Editing an antibody against phosphoenolpyruvate--glycerone phosphotransferase

The target is phosphoenolpyruvate--glycerone phosphotransferase from Bacillales, possibly just one domain of it: MINLILVSHSEKLAAGLKELLAEMAPDTPVLLAAGLADGSIGTDASRIEETMNELTDDGLILTDIGSATMNAELALELYSGDRSVQFVEAPLVEGAFLAAVLSGQSKSLDEIVTGVKSEFG

The starting binder is an antibody Fv: VH: QVQLVQSGAEVKKPGSSVKVSCKASGYTFTSYWISWVRQAPGQGLEYLGIILPAYSVANYNEKFKGRVTITADKSTSTAYMELSSLRSEDTAVYYCARAMDMFLIRSGVKYVWGQGTMVTVSS VL: DVVMTQSPLSLPVTLGQPASISCRSSQSVLSALGINRLYWFQQRPGQSPRRLIYEASNRDSGVPDRFSGSGSGTDFTLKISRVEAEDVGVYYCMQQLGLSATFGQGTKLEIK

A model of the two together, with the target as the first chain:
């Protein structure tokens, strides 16, 4: 199943969102690349890249706002692993909700990206 | 009051399709999952699938293997279930029901059923 | 592929006596948040189903307190402390882990 990578300035926001997703899409792997290493507010491209090294399947990155998107794009540029990883521009909560359901239905990465773009694009 | 009103009874020939409507009122249509359930004469309840109208995302019982399509029209607050390649064993009452809210994690919300739609498949 | 098994399938009961219906799932219906995703429905003759119990043990509003649910994981029970004439009908358990749902076969409650 396609893994989701939640990129947020807030570790607590991303962890809370993961909790909500687990009730409706329990089989969808959700990884967090949120906040700084010390738990403070921020985003870090190296943490996003490290999270991509933990993928068990291809991945979809969703971001909250501003520099989270920039850091996700930088992490993609630096990523050298064998997984296909895409970023999709969507509101974090709503986009992750839809992506998690589609991943739980065993949709392909391209199908999930298309579905999220069609709804929120 | 929360209400689900379904379309009327239908008689169909084998191999055709049926599309049952479920018009919702009395609540925010986009915020709740709608389930579809059927019951053959003298038999138990059988789950067909579910839809969240907010994003038109549906999930299906694998038993029906692509014969069921569930959709929603936000502008009319109406959900639809279409069953194709009809067989005599598809003769049943088809129900829609408003399930839990979109996150499924707090369920004090009343579970409301439509009145049912009899679909008879015979030659 | 969660299979829900009810017993008994037929339950004749004398008015005013207790009734008990068992529901067993082929796998745990406990969610990641520790919620038993198990529901009980009543279907009176000629009517649409009505939910009685949600999350194994919570009564819906308007459901008489003679109905109670219990159990966890794979084994669940619906009890009626004193059966009344209006309790005649078929009772179904249902699991709903995530977006997939499965009903038990139903238990027909009759007054003998």
């Amino acid at each position: 199943m396609i893994n989701l990578i939640l990129v947020s300035h807030s570790e607590k926001l991303a962890a809370g969102l993961k909790e909500l997703l687990a009730e409706m899409a329990p089989d969808t792997p959700v990884l967090l690349a949120a906040g700084l290493a010390d738990g403070s507010i921020g985003t870090d491209a190296s943490r996003i890249e490290e999270t991509m090294n933990e993928l068990t399947d291809d991945g979809l990155i969703l971001t909250d706002i501003g520099s989270a998107t920039m850091n996700a794009e930088l992490a993609l540029e630096l990523y050298s692993g064998d997984r296909s990883v895409q970023f999709v521009e969507a509101p974090l909560v709503e986009g992750a909700f839809l992506a998690a359901v589609l991943s739980g239905q065993s949709k392909s990465l391209d199908e999930i990206v298309t579905g999220v773009k069609s709804e929120f694009g | 009051q929360v209400q689900l009103v379904q379309s009327g009874a239908e008689v169909k020939k084998p191999g055709s399709s049926v599309k049952v409507s479920c018009k919702a009122s009395g609540y925010t249509f986009t915020s709740y999952w709608i389930s579809w359930v059927r019951q053959a004469p003298g038999q138990g309840l059988e789950y067909l699938g579910i839809i969240l109208p907010a994003y038109s995302v549906a999930n299906y019982n694998e038993k029906f293997k692509g014969r069921v399509t569930i959709t929603a029209d936000k502008s009319t607050s109406t959900a639809y279930m279409e069953l194709s390649s009809l067989r005599s064993e598809d003769t049943a009452v088809y129900y829609c029901a408003r399930a839990m809210d979109m996150f499924l994690i707090r369920s004090g919300v009343k579970y409301v059923w439509g009145q049912g739609t009899m679909v008879t498949v015979s030659s | 592929d969660v299979v829900m098994t009810q017993s008994p399938l037929s339950l004749p009961v004398t008015l005013g006596q207790p009734a008990s219906i068992s529901c067993r799932s082929s796998q745990s219906v406990l969610s990641a948040l520790g919620i038993n995703r198990l529901y009980w429905f009543q279907q009176r003759p000629g009517q649409s189903p009505r939910r009685l119990i949600y999350e194994a043990s919570n009564r819906d509003s308007g459901v008489p307190d003679r109905f109670s649910g219990s159990g966890s994981g794979t084994d669940f029970t619906l009890k009626i402390s004193r059966v009344e004439a209006e309790d005649v009908g078929v009772y179904y358990c249902m699991q709903q882990l995530g977006l997939s749902a499965t009903f038990g076969q139903g238990t027909k409650l009759e007054i003998k």

The site includes a target helix carrying E19, L20, E23 and M24, a loop with P26 and D27, and further helical surface with F97, L98, V101, Q105, E119 and F120. Numbering runs sequentially along each chain and follows no antibody scheme. All structures and effects on binding here are computational predictions, not measurements.

Step 1. Does changing heavy-chain M to V at position 102 and I to P at position 105 help or harm binding?

Prediction: Neither, really. In CDR-H3, valine keeps methionine's contact with target F97, while proline gives up isoleucine's contact with target E23. Heavy-chain M100 now meets target M24, which may compensate. The starting design remains the current lead.

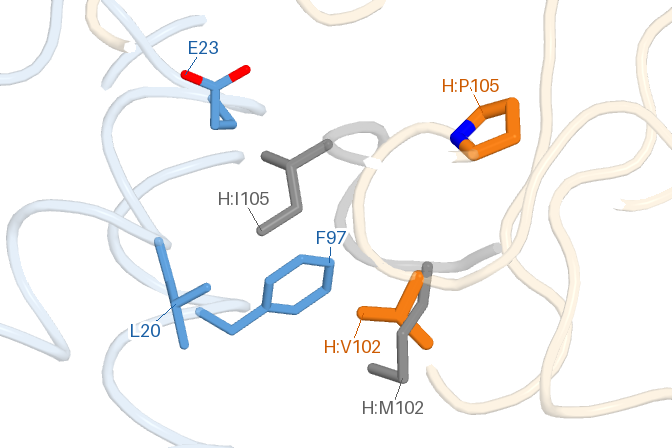
Heavy-chain M to V at position 102 and I to P at position 105, with old side chains gray, new ones orange, and target L20, E23 and F97 blue. Here and below, any dashes link polar atoms that lie close in one sampled model; the text counts only contacts that most of the models share.

Step 2. Is heavy-chain A to L at position 54 a good or bad idea for binding?

Prediction: A good idea, as modelled affinity rises. Both side chains at this CDR-H2 position only graze target E119, so the contacts do not explain the gain. The edit is kept.

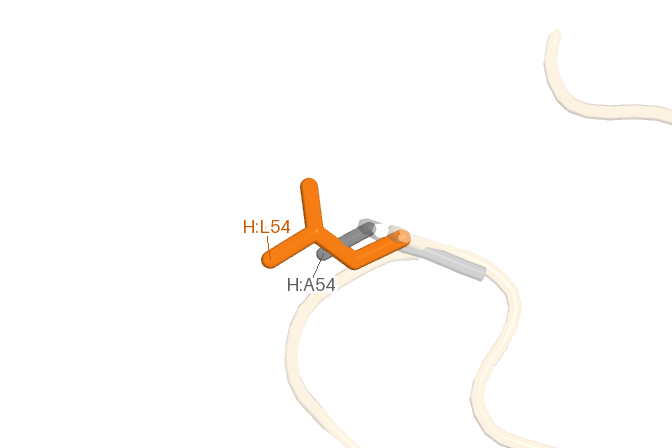
Heavy-chain A to L at position 54, with no target residue near enough to draw.

Step 3. Does heavy-chain I to L at position 105 improve binding?

Prediction: No, expected binding stays about the same. Leucine rests against target E23 as isoleucine does, which fits their similar size and chemistry. The current lead stands.

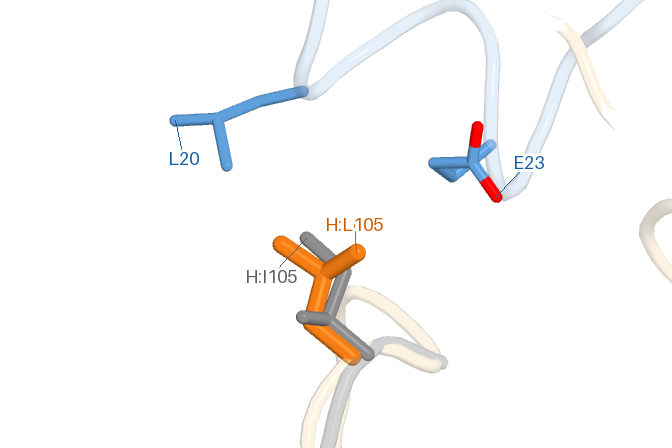
Heavy-chain I to L at position 105, beside target L20 and E23.

Step 4. True or false: heavy-chain V to L at position 57, with light-chain L to Y at position 97, weakens binding.

Prediction: False; the variant is predicted to bind more tightly. The longer CDR-H2 side chain still lies on hydrophobic target L98 and V101. In CDR-L3, where leucine has no lasting contact, tyrosine reaches target P26 and D27 and hydrogen bonds to D27. A ring with a polar tip plausibly suits that loop.

Light-chain R37 also gains a hydrogen bond to the backbone of target E23, while heavy-chain L104 eases off target M24. Both edits are kept, and neither can be credited alone.

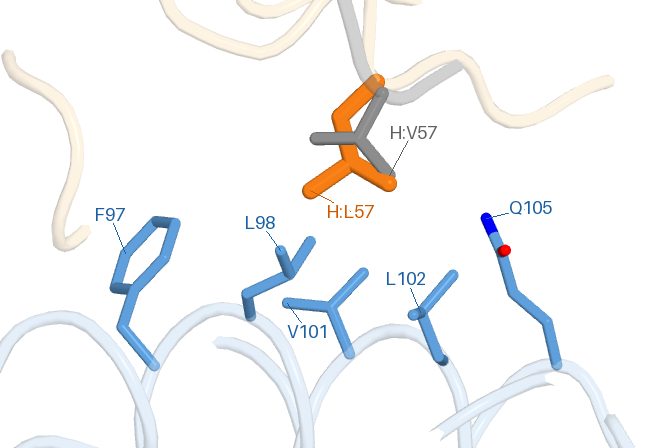
Heavy-chain V to L at position 57, among target F97, L98, V101, L102 and Q105.

Step 5. How does binding shift, if at all, with light-chain G to V at position 98?

Prediction: It shifts downward in the model. Glycine only brushes target E23, M24 and P26, whereas valine presses on the latter two. New contacts appear elsewhere too, but light-chain R37 loses its bond to the target backbone and light-chain Y97 no longer rests on target D27. The added bulk may disturb its neighbours. Glycine stays.

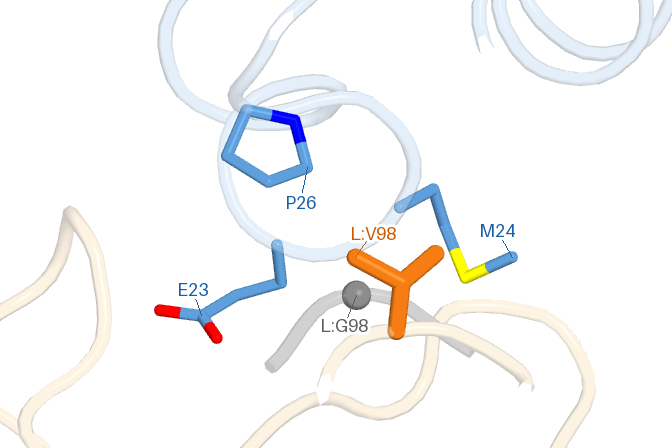
Light-chain G to V at position 98, near target E23, M24 and P26.

Step 6. Does heavy-chain L to G at position 104, with light-chain S to G at position 31, help or harm?

Prediction: It helps computed binding. Heavy-chain position 104 is marginal to the interface before and after, and the light-chain edit removes a hydrogen bond to target E23. However, heavy-chain M100 now settles on target M24, heavy-chain I105 on target L20, and light-chain L99 on target V101. Smaller, more flexible residues may let these hydrophobic neighbours seat better. The pair is kept, with its separate effects unknown.

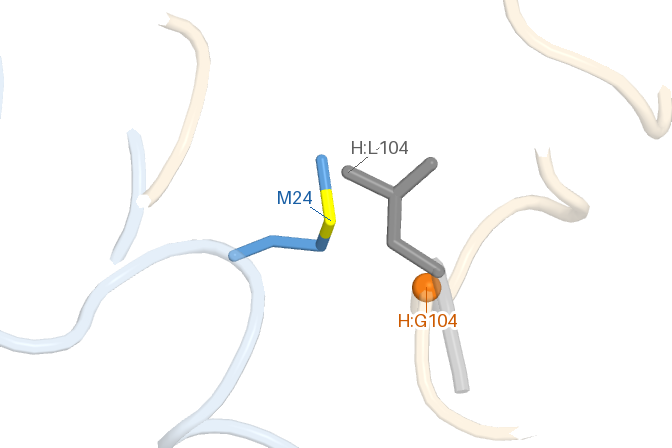
Heavy-chain L to G at position 104, beside target M24.

Step 7. Is heavy-chain M to P at position 102 a good or bad idea?

Prediction: A bad idea; expected binding drops sharply. Methionine lies against target F97, but the proline variant cannot be placed reliably, so its contacts are unknown. Since valine is tolerated here in step 1, proline's backbone constraint is a plausible cause. The edit is dropped.

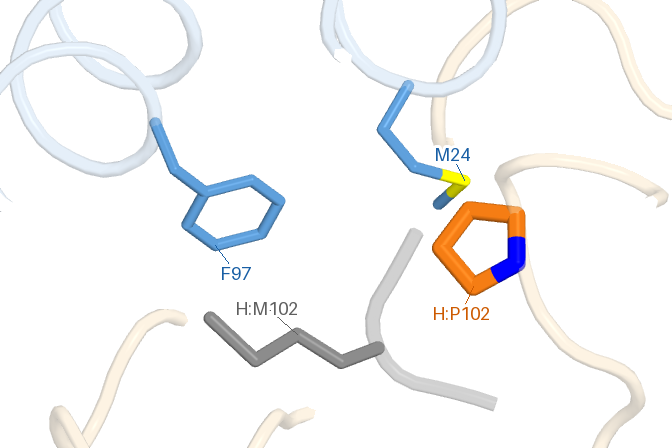
Heavy-chain M to P at position 102, laid onto the earlier design's pose beside target M24 and F97.

Step 8. Does heavy-chain L to V at position 57, with light-chain Y to L at position 97, improve binding?

Prediction: No, it is modelled to bind worse. With step 4 undone, valine only skims target L98 and V101, and leucine loses tyrosine's hold on target P26 and D27. Light-chain L99 also leaves target V101 and Q105. The current lead keeps both larger residues.

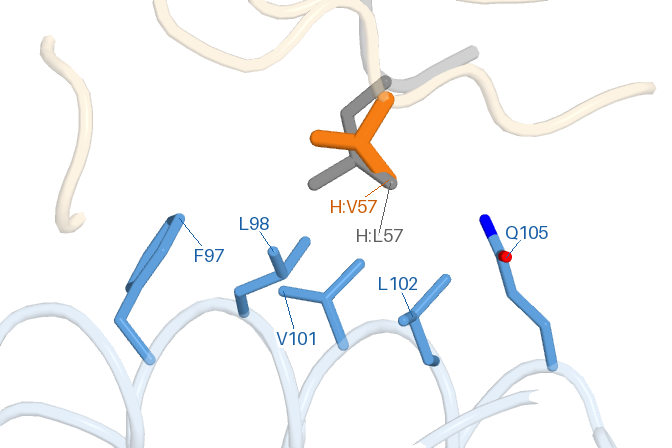
Heavy-chain L to V at position 57, among target F97, L98, V101, L102 and Q105.

Step 9. True or false: light-chain G to L at position 98 gives weaker binding than the current lead.

Prediction: True, predicted binding is far weaker. Leucine turns glycine's glancing contact with target P26 into a close one, but light-chain L99 comes away from target V101. The loop may lack room here or need glycine's backbone freedom. The edit is discarded.

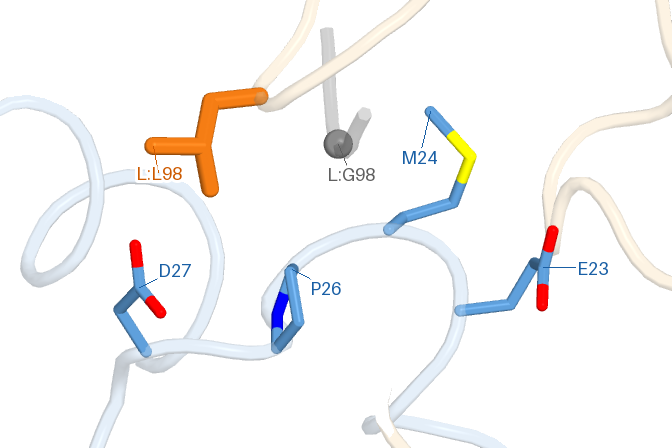
Light-chain G to L at position 98, near target E23, M24, P26 and D27.

Step 10. How does binding shift, if at all, with heavy-chain Y to L at position 55?

Prediction: Computed binding shifts downward. Leucine keeps tyrosine's contacts with target F97, E119 and F120 and adds target L98. Its neighbours rearrange: heavy-chain W33 and L57 replace heavy-chain L52 against target F97, while heavy-chain M100 and I105 lose target M24 and L20, respectively. Tyrosine's particular shape may support the surrounding fit, and it stays.

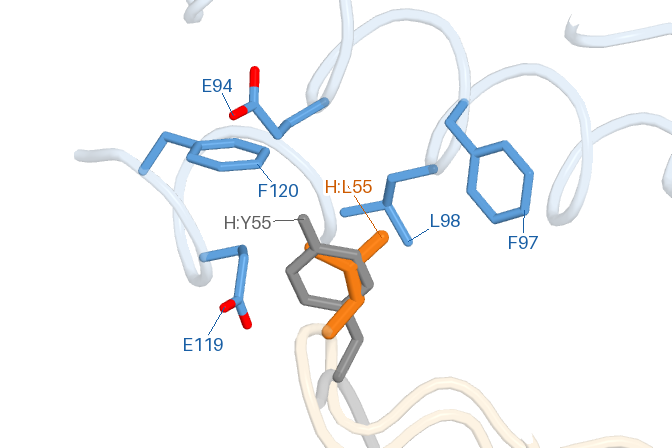
Heavy-chain Y to L at position 55, among target E94, F97, L98, E119 and F120.

Step 11. Does light-chain G to V at position 98 help or harm, now that the current lead carries the step 6 edits?

Prediction: It harms modelled binding again. Valine sits closer to target M24 and P26 than glycine does, and light-chain A32 reaches target A22. Yet light-chain L33, Y97 and L99 lose their packing against target E19, D27 and V101, respectively. The local gain seems to cost more elsewhere, and glycine remains.

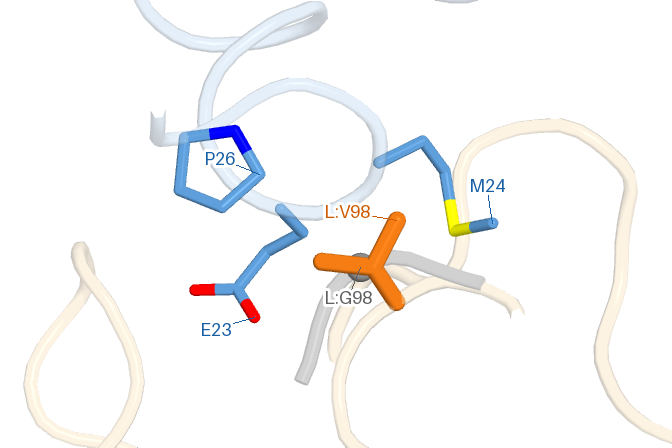
Light-chain G to V at position 98, beside target E23, M24 and P26.

Step 12. Is light-chain Y to H at position 97 a good or bad idea?

Prediction: Neither, really; expected binding holds steady. Like tyrosine, histidine lies against target P26 and D27 and hydrogen bonds to D27, suggesting that either polar ring serves. The current lead keeps tyrosine.

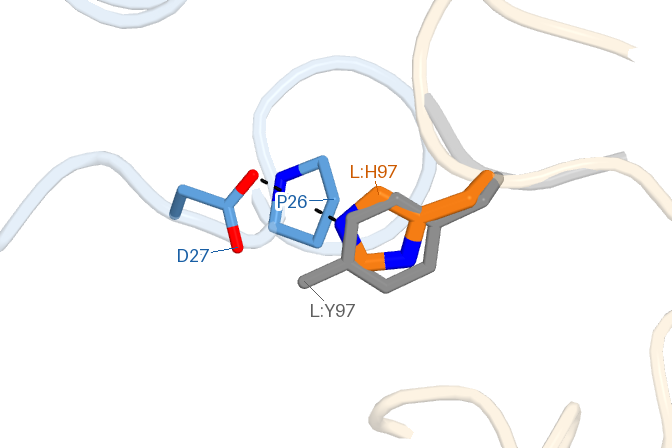
Light-chain Y to H at position 97, beside target P26 and D27.

Step 13. Does changing heavy-chain L to Y at position 57 and I to Y at position 105 improve binding?

Prediction: No, it is predicted to bind far worse. Heavy-chain Y57 keeps target V101 but trades target L98 for L102. Heavy-chain Y105 keeps target L20 and E23 and adds a hydrogen bond to the backbone of target E19. Light-chain L99 loses target V101. Either ring, or both, may be too bulky, and neither is kept.

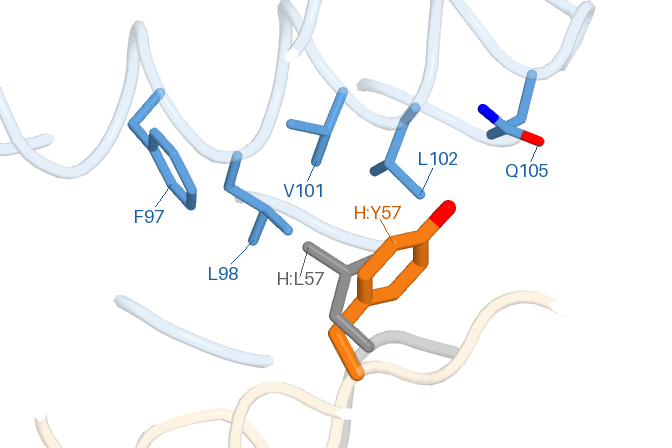
Heavy-chain L to Y at position 57, among target F97, L98, V101, L102 and Q105.

Step 14. True or false: heavy-chain M to F at position 100, with light-chain A to S at position 32, weakens binding.

Prediction: False; computed binding is roughly equal. Phenylalanine loses methionine's contact with target M24, and serine loses alanine's backbone hydrogen bond to target E23. The contacts do not explain why this costs so little. The current lead is unchanged.

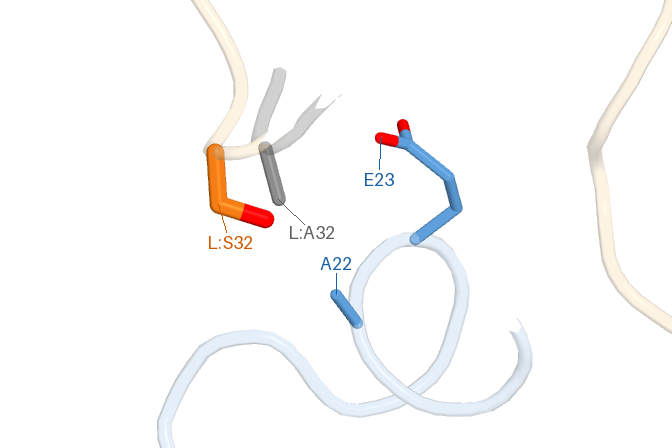
Light-chain A to S at position 32, near target A22 and E23.

Step 15. How does binding shift, if at all, with heavy-chain Y to W at position 55 and light-chain G to R at position 98?

Prediction: It shifts steeply downward in the model. Tryptophan keeps tyrosine's partners and adds target L98. Arginine, unlike glycine, leans on target P26 and forms a salt bridge with target D27. However, light-chain Y97 loses its hydrogen bond to that aspartate, and heavy-chain L52 and L57 lose target F97 and L98, respectively. Crowding at either position could be responsible. Both edits are dropped.

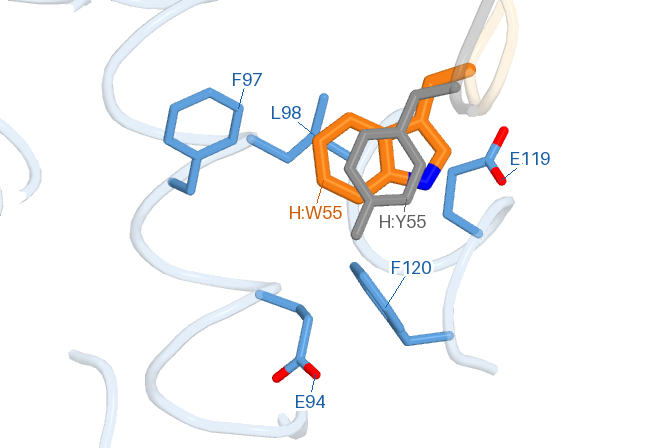
Heavy-chain Y to W at position 55, among target E94, F97, L98, E119 and F120.

The best design combines steps 2, 4 and 6, carrying heavy-chain L54, L57 and G104 with light-chain G31 and Y97. It is predicted to bind far better than the start, with a confidently modelled interface: VH: QVQLVQSGAEVKKPGSSVKVSCKASGYTFTSYWISWVRQAPGQGLEYLGIILPLYSLANYNEKFKGRVTITADKSTSTAYMELSSLRSEDTAVYYCARAMDMFGIRSGVKYVWGQGTMVTVSS VL: DVVMTQSPLSLPVTLGQPASISCRSSQSVLGALGINRLYWFQQRPGQSPRRLIYEASNRDSGVPDRFSGSGSGTDFTLKISRVEAEDVGVYYCMQQYGLSATFGQGTKLEIK

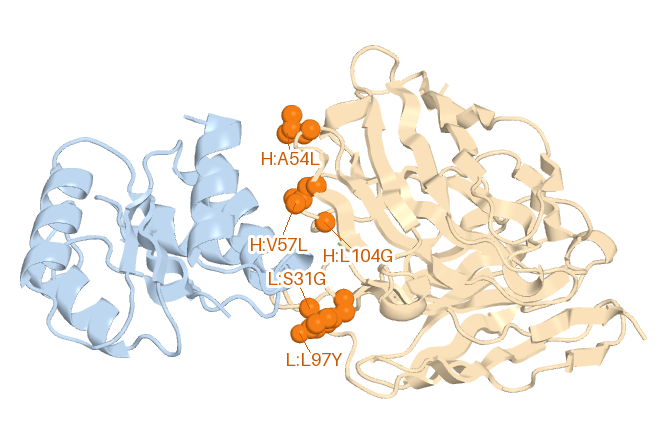
The final complex, with the target pale blue, the binder pale orange, and side chains that differ from the start as orange spheres.

The predictions favor hydrophobic cover over target F97, L98 and V101, supplied by heavy-chain L52, Y55, L57, M102 and F103 and light-chain L99. Around it, light-chain R37 forms a salt bridge with target E23, and heavy-chain A58 and N59 hydrogen bond to target Q105, though these residues are never varied. The target's P26 and D27 loop appears to suit a polar ring, tyrosine or histidine, at light-chain position 97, alongside leucine at heavy-chain position 57. Also favored are leucine at heavy-chain position 54 and the glycine pair at heavy-chain position 104 and light-chain position 31.

The predictions argue against enlarging light-chain G98, replacing heavy-chain Y55, putting proline at heavy-chain position 102, or pairing tyrosines at heavy-chain positions 57 and 105. On this surface, they tend to favor side chains that preserve their neighbours' fit over those that simply add contacts of their own.